Mutating a minibinder against an antibiotic biosynthesis monooxygenase

The target was an antibiotic biosynthesis monooxygenase from Actinomycetota, or possibly one domain of it.

Target sequence: MSYLNVFRYTLREDCDVAAYDALAVEMYSLAATNTEYEFESIERVAESEHSGVVLERFGSLEGARRWAKCPEHRAAMKRGRAEFYESYAGMGAVLDHEYHFDRATNTSQRSTFAE

Starting binder sequence: MSRREALIAKMIRIDAQIARFLIGRGSMTPESARELVRRARKSNPELAFVGLVALAYLRVRESGGRISLEEALREVLREPENRAAYEEFVRKVE

Modelled complex:
């Protein structure tokens, strides 16, 4: 069952945003490269220079749980709390369906993950 | 398609998503993508691959979307140092 993690973050005004992005890229790359996490996709949407939302898809809740327990990921989160984050909040859900419309390509599609 | 080929295709898609965000916010340029490739190719080939895909994504944008990401990546890989970094990445996913 596909699993979606939603993570909203706010960075400290005085933090090194470039260093935060570099750490984030290292973590996204680590998650994606190691198949045990079943990491499938990521979208990061900036709300401002210091805030945004990250949508991470996993092939299963179990893959997402293994990623949450990854020592390197835990260390990166600890560093984030110490150096970068003003606040953050997250939620996770099993996906029921997804859909896509694109006017430019005349595309309209729907996938249901019923199981 | 082989398991390895499927993994590489997935990595291309995810790394393009990463690159799109970083380029859109101004955190990645052609110069910084090249530096990422050079800096990471031996110690962290997977991270260097993000740089290669970023270079490909930038070429897609330059073209106005007229070439595919796959075509752009093939063009990026014509440069010998980029090709060597790609081969290091492929060996790592084996």
């Amino acid at each position: 069952m596909s699993y979606l993690n939603v993570f909203r973050y706010t960075l400290r005004e005085d933090c090194d945003v470039a260093a935060y992005d570099a750490l984030a890229v290292e973590m996204y790359s680590l998650a994606a490269t190691n198949t045990e996490y079943e990491f499938e996709s990521i979208e990061r949407v900036a709300e401002s220079e210091h805030s945004g939302v990250v949508l991470e898809r996993f092939g299963s809740l179990e893959g997402a749980r293994r990623w949450a327990k990854c020592p390197e990921h835990r260390a990166a989160m600890k560093r984030g709390r110490a150096e970068f984050y003003e606040s953050y909040a997250g939620m996770g859900a099993v996906l029921d369906h997804e859909y896509h419309f694109d006017r430019a390509t005349n595309t309209s599609q729907r996938s249901t993950f019923a199981e | 398609m082989s398991r390895r080929e499927a993994l590489i295709a997935k990595m291309i898609r995810i790394d393009a998503q990463i690159a799109r965000f970083l380029i859109g916010r101004g955190s990645m340029t052609p110069e910084s993508a090249r530096e990422l490739v050079r800096r990471a190719r031996k110690s962290n080939p997977e991270l260097a691959f993000v740089g290669l895909v970023a270079l490909a994504y930038l070429r897609v944008r330059e073209s106005g979307g007229r070439i595919s990401l796959e075509e752009a990546l093939r063009e990026v890989l014509r440069e010998p140092e980029n090709r060597a970094a790609y081969e290091e990445f492929v060996r790592k996913v084996e």

All structures and binding outcomes described here were computed, and none was measured experimentally.

In round 1, after the mutation Glu46Arg in helix 3, the binder was predicted to bind more loosely. Glu46 had rested against target Thr33. The arginine hydrogen-bonded to that threonine and touched target Ser29, while binder Met11 lost contact with target Ala32. The longer, positive side chain may have disturbed neighbouring packing. The starting design remained the running best.

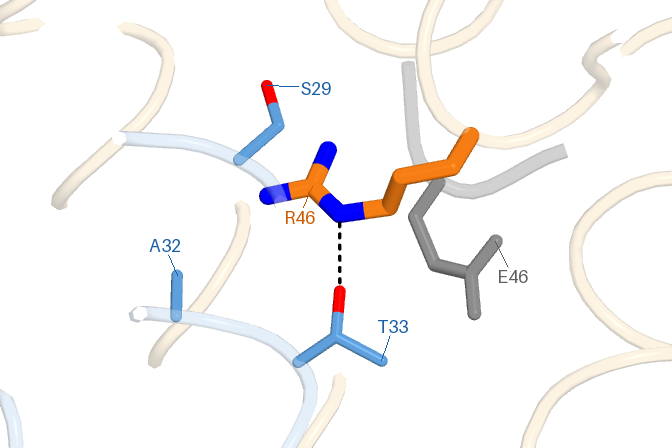
Glu46Arg beside target Ser29, Ala32 and Thr33, with the old side chain in gray, the new one in orange and target residues in blue. The close-ups each come from a single predicted structure, whose polar contacts are dashed; a bond that most other predictions lack is treated as absent in the text.

For the Arg13Ser variant of round 2, the predicted affinity held steady. Arg13, in helix 1, had hydrogen-bonded to the backbone of target Glu40, whereas serine made no lasting contact. Binder Gln17 also lost its backbone bond to target Ile42 and its contact with Ser41, while binder Val50 reached target Val25. The arginine's bond appeared dispensable or compensated, and the mutation was not kept.

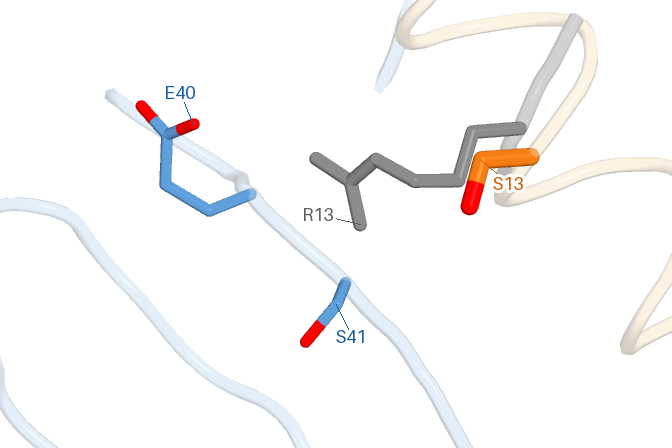
Arg13Ser with target Glu40 and Ser41.

Round 3 tested Phe21Gln in helix 1, and the predicted outcome was a loss of affinity. Phe21 had lain against Arg44 in a target strand. Glutamine kept that contact and added a hydrogen bond, but a flexible amide was probably a poor substitute for a broad, nonpolar ring. Phe21 stayed.

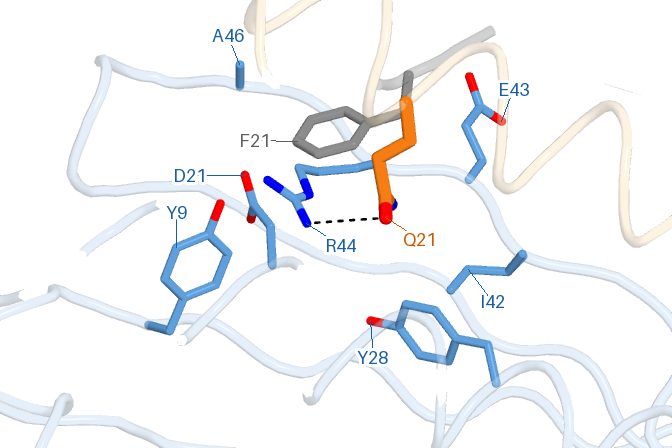
Phe21Gln among target Tyr9, Asp21, Tyr28, Ile42, Glu43, Arg44 and Ala46.

After Gln17Met in round 4, the binder was predicted to bind more tightly. Gln17, in helix 1, had touched target Ser41 and Ile42 and hydrogen-bonded to the Ile42 backbone. Methionine lay against target Glu43 instead. Binder Lys10 gained a bond to the backbone of target Ala32, and binder Val50 met target Val25, although binder Arg25 lost its packing with target Asp21. A long nonpolar side chain seemed to suit this strand better than an amide, which is costly to strip of water. This variant became the running best.

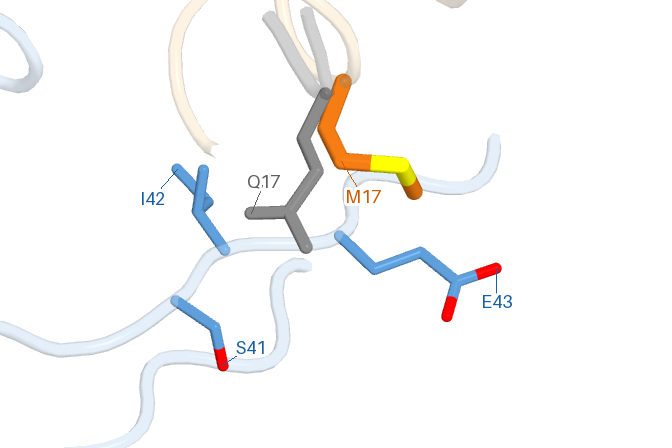
Gln17Met with target Ser41, Ile42 and Glu43.

For the Leu7Ile variant of round 5, the computed affinity declined. Both residues, early in helix 1, touched target Thr35, so the contacts did not explain the difference. Isoleucine branches closer to the backbone and may have fitted less well. Leu7 was retained.

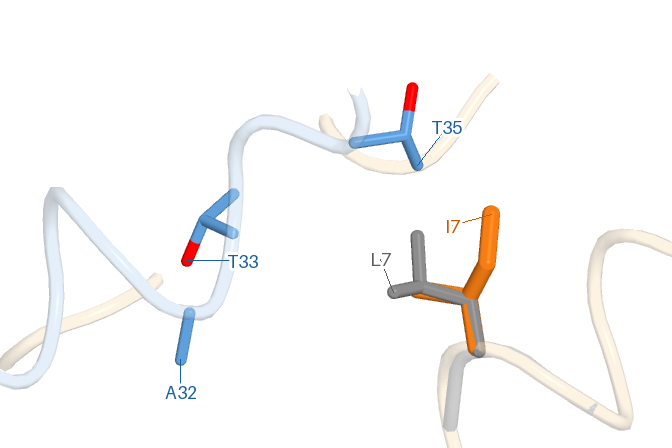
Leu7Ile near target Ala32, Thr33 and Thr35.

Round 6 introduced Phe21Met, with a large predicted loss of affinity. In the running best, the ring lay against target Arg44 and Ala46. With methionine, the binder could not be placed reliably on the target. Together with the glutamine result, this suggested that the site needed the flat shape of the ring as well as its nonpolar character. The mutation was dropped.

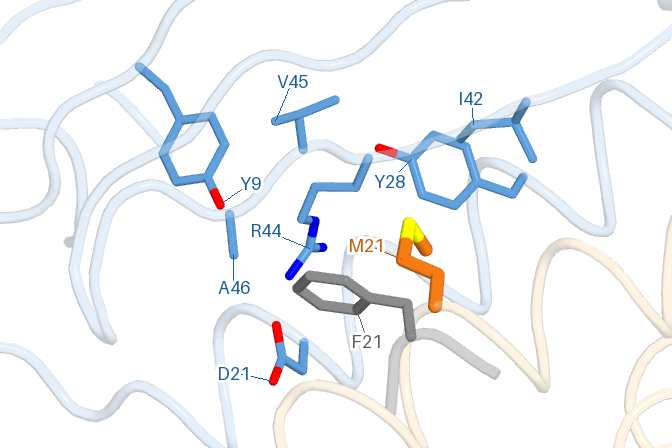
Phe21Met among target Tyr9, Asp21, Tyr28, Ile42, Arg44, Val45 and Ala46.

After Phe21Tyr in round 7, the binder was expected to bind far more loosely. No dependable binding mode emerged, leaving nothing to compare with the phenylalanine's contacts to target Arg44 and Ala46. Tyrosine adds only a hydroxyl, which may have lacked room or a bonding partner. An aromatic ring alone was apparently insufficient, and Phe21 stayed.

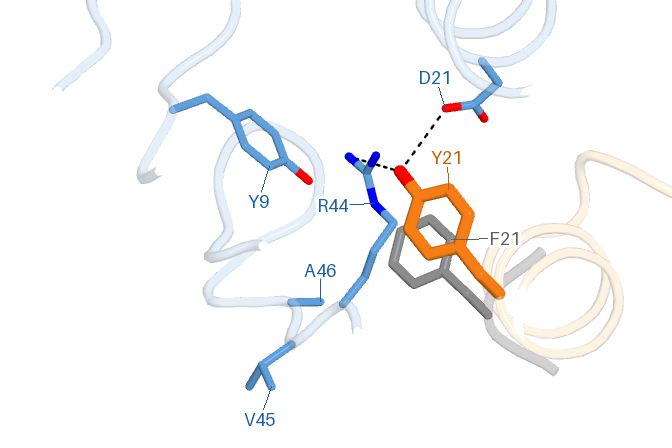
Phe21Tyr with target Tyr9, Asp21, Arg44, Val45 and Ala46.

For the Met11Asn variant of round 8, the predicted affinity fell sharply. Met11, in helix 1, had covered Ala32 and Thr33 on a target helix, and the asparagine variant gave only an uncertain complex. A short polar residue was presumably ill suited to the methyl groups of this patch. It was rejected.

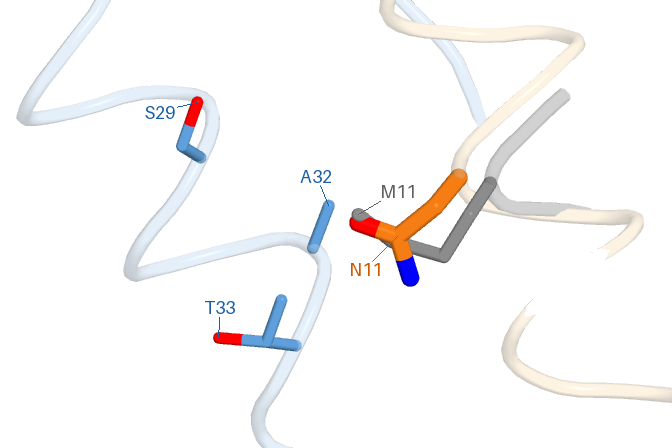
Met11Asn beside target Ser29, Ala32 and Thr33.

Round 9 tested Arg3Leu, and the predicted outcome was reduced affinity. Arg3, near the start of helix 1, had only grazed target Thr35, and leucine formed no persistent contact. So small a change at the interface did not account for the result, though removing a positive charge near an acidic target may have mattered. Arg3 was kept.

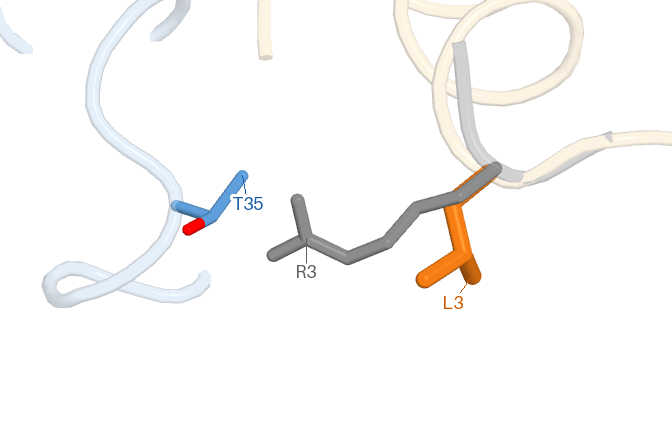
Arg3Leu near target Thr35.

After Lys10Met in round 10, the binder was predicted to bind much more weakly. Lys10, in helix 1, had hydrogen-bonded to the backbone of target Ala32 and Phe39. With methionine, the binder's position became uncertain. Methionine has a similar reach but lacks the charged amino group, which pointed to that group as an anchor. The running best was unchanged.

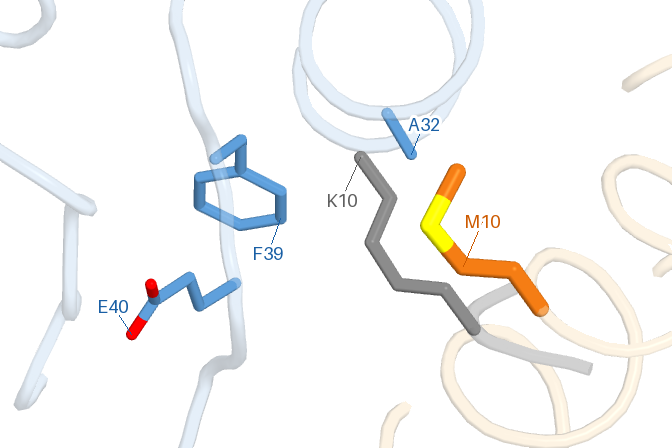
Lys10Met with target Ala32, Phe39 and Glu40.

For the Met11Ile variant of round 11, the predicted affinity improved greatly. Isoleucine kept the contact with target Thr33 but not that with Ala32. Binder Lys10 gave up its bond to the Ala32 backbone and settled against target Glu40, forming a salt bridge. The compact side chain may have preserved the nonpolar cover that asparagine could not provide while letting the lysine pair with the acid. This variant, carrying Met11Ile/Gln17Met, became the running best.

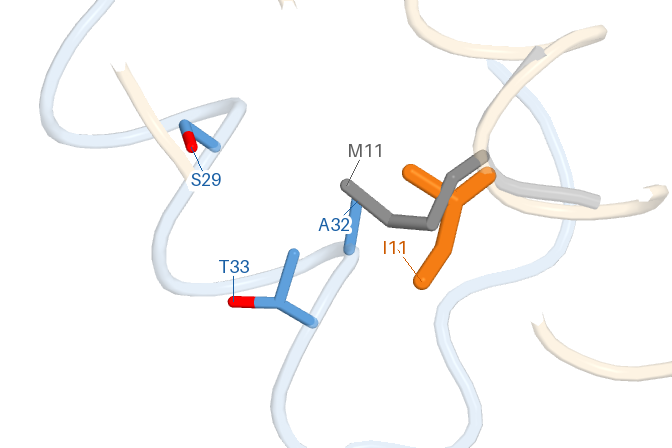
Met11Ile beside target Ser29, Ala32 and Thr33.

Round 12 introduced Ile14Asn in helix 1, with a large computed loss of affinity. Ile14 had nestled among target Ala32, Phe39 and Glu40. Asparagine instead touched target Tyr28 and hydrogen-bonded to the Glu40 backbone. Binder Leu7 lost target Thr35, while binder Ile18 reached target Ile42, and binder Arg25 and Ser27 moved against target Asp21. These additions apparently could not replace nonpolar packing at the centre of the interface, and Ile14 stayed.

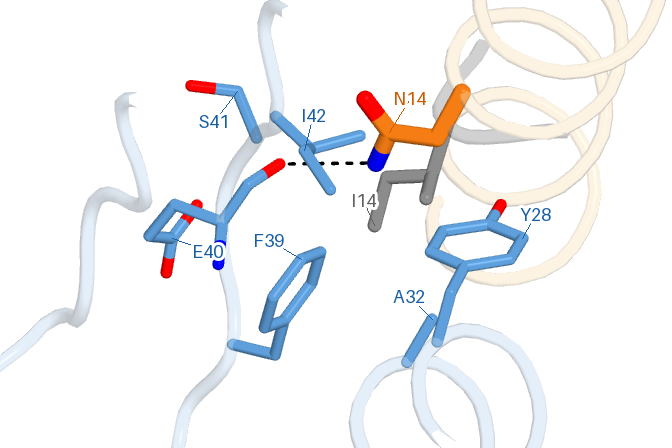
Ile14Asn among target Tyr28, Ala32, Phe39, Glu40, Ser41 and Ile42.

After Met17Val in round 13, the binder was predicted to bind less tightly. In the running best, Met17 spanned target Ile42 and Glu43. Valine reached only Ile42, although binder Ser27 gained packing with target Asp21. Since methionine outperformed both glutamine and valine, the position seemed to reward length and nonpolar character together. Met17 was retained.

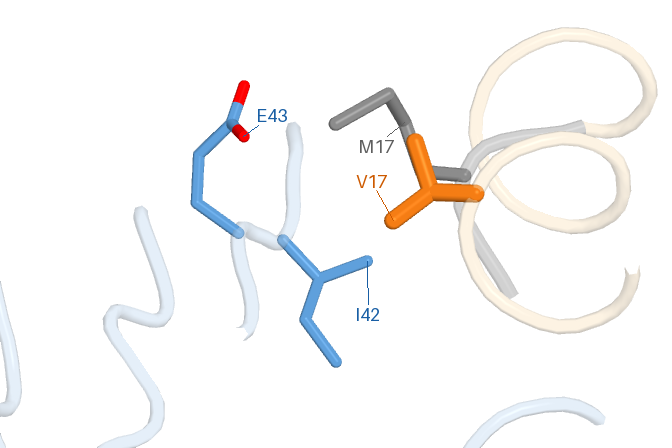
Met17Val with target Ile42 and Glu43.

For the Lys10Phe variant of round 14, the modelled affinity dropped steeply. Lysine had bonded to the backbone of target Phe39 and formed the salt bridge with Glu40. Phenylalanine could supply neither interaction, and no reliable complex was obtained. As with methionine, a nonpolar residue seemed unsuited to this polar site, and it was discarded.

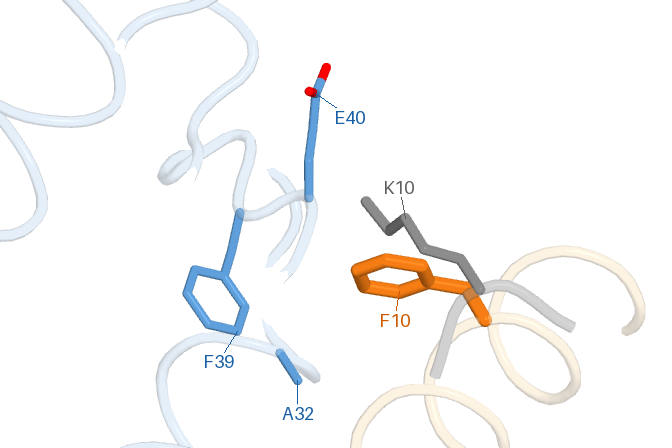
Lys10Phe with target Ala32, Phe39 and Glu40.

Round 15 tested Leu47Ile in helix 3, with essentially no predicted change in affinity. Both side chains rested on target Val25 and Glu26. Binder Ile11 gained contact with target Ala32, while binder Ile18 and Leu22 lost target Val25 and binder Ser27 lost its hydrogen bond to target Asp21. The site appeared to tolerate either isomer, and Leu47 stayed.

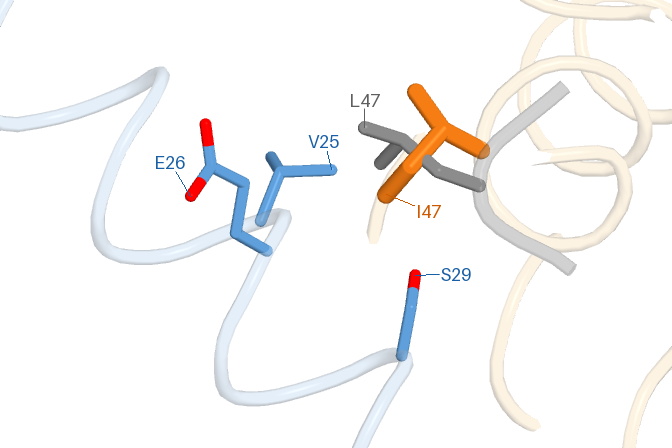
Leu47Ile beside target Val25, Glu26 and Ser29.

After Lys10His in round 16, the binder was expected to bind far more loosely. Histidine preserved the bond to the backbone of target Phe39 but lost the packing and salt bridge with Glu40. Binder Phe21 also lost target Ala46, despite added contacts from binder Met17 to target Ser41 and from binder Arg25 and Ser27 to target Asp21. Histidine is shorter than lysine and mostly neutral, so all the substitutions here were consistent with a need for a long, positive side chain. Lys10 was kept.

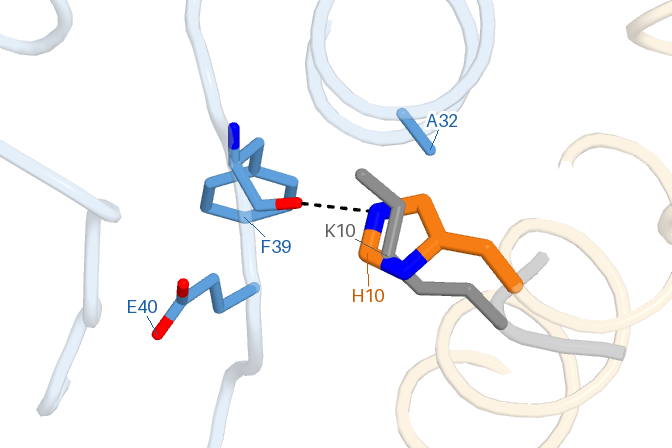
Lys10His with target Ala32, Phe39 and Glu40.

The best design overall was the Met11Ile/Gln17Met variant from round 11. Its interface was modelled with confidence, and it was predicted to bind far more tightly than the starting design.

Final binder sequence: MSRREALIAKIIRIDAMIARFLIGRGSMTPESARELVRRARKSNPELAFVGLVALAYLRVRESGGRISLEEALREVLREPENRAAYEEFVRKVE

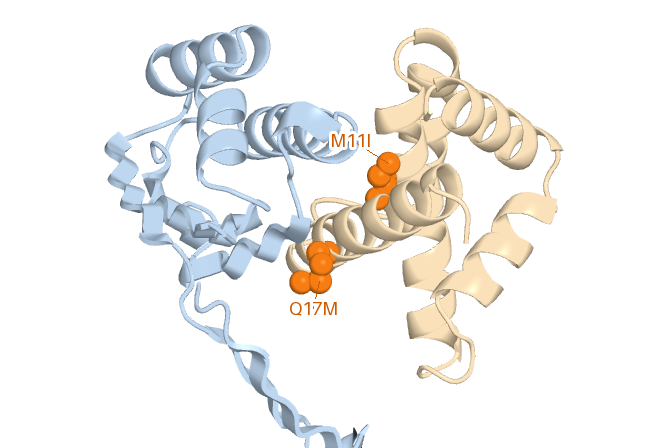
The whole final complex, with the target in pale blue, the binder in pale orange and the side chains changed by Met11Ile/Gln17Met as orange spheres.

Against this target, the predictions favored an interface carried mainly by binder helix 1, with a largely nonpolar face and a charged anchor. That anchor was Lys10, reaching the target's Phe39 backbone and Glu40. The preferred nonpolar residues were leucine at position 7 against target Thr35, compact isoleucine at 11 against Thr33, isoleucine at 14 among Ala32, Phe39 and Glu40, long methionine at 17 across Ile42 and Glu43, and phenylalanine at 21 against Arg44 and Ala46. In helix 3, position 47 accepted leucine or isoleucine. Binder Ile18, Leu22 and Val50 around target Val25, and binder Arg25 and Ser27 at target Asp21, also contributed contacts but were never varied.

The predictions most strongly disfavored replacing Lys10, placing asparagine at 11 or 14, and exchanging Phe21 for methionine or even tyrosine. They also went against glutamine at 21, valine at 17, isoleucine at 7, arginine at 46 and leucine at 3. New hydrogen bonds at positions 14, 21 and 46 all accompanied weaker predicted binding, so well-fitted nonpolar packing and the lysine anchor appeared more valuable than additional polar contacts.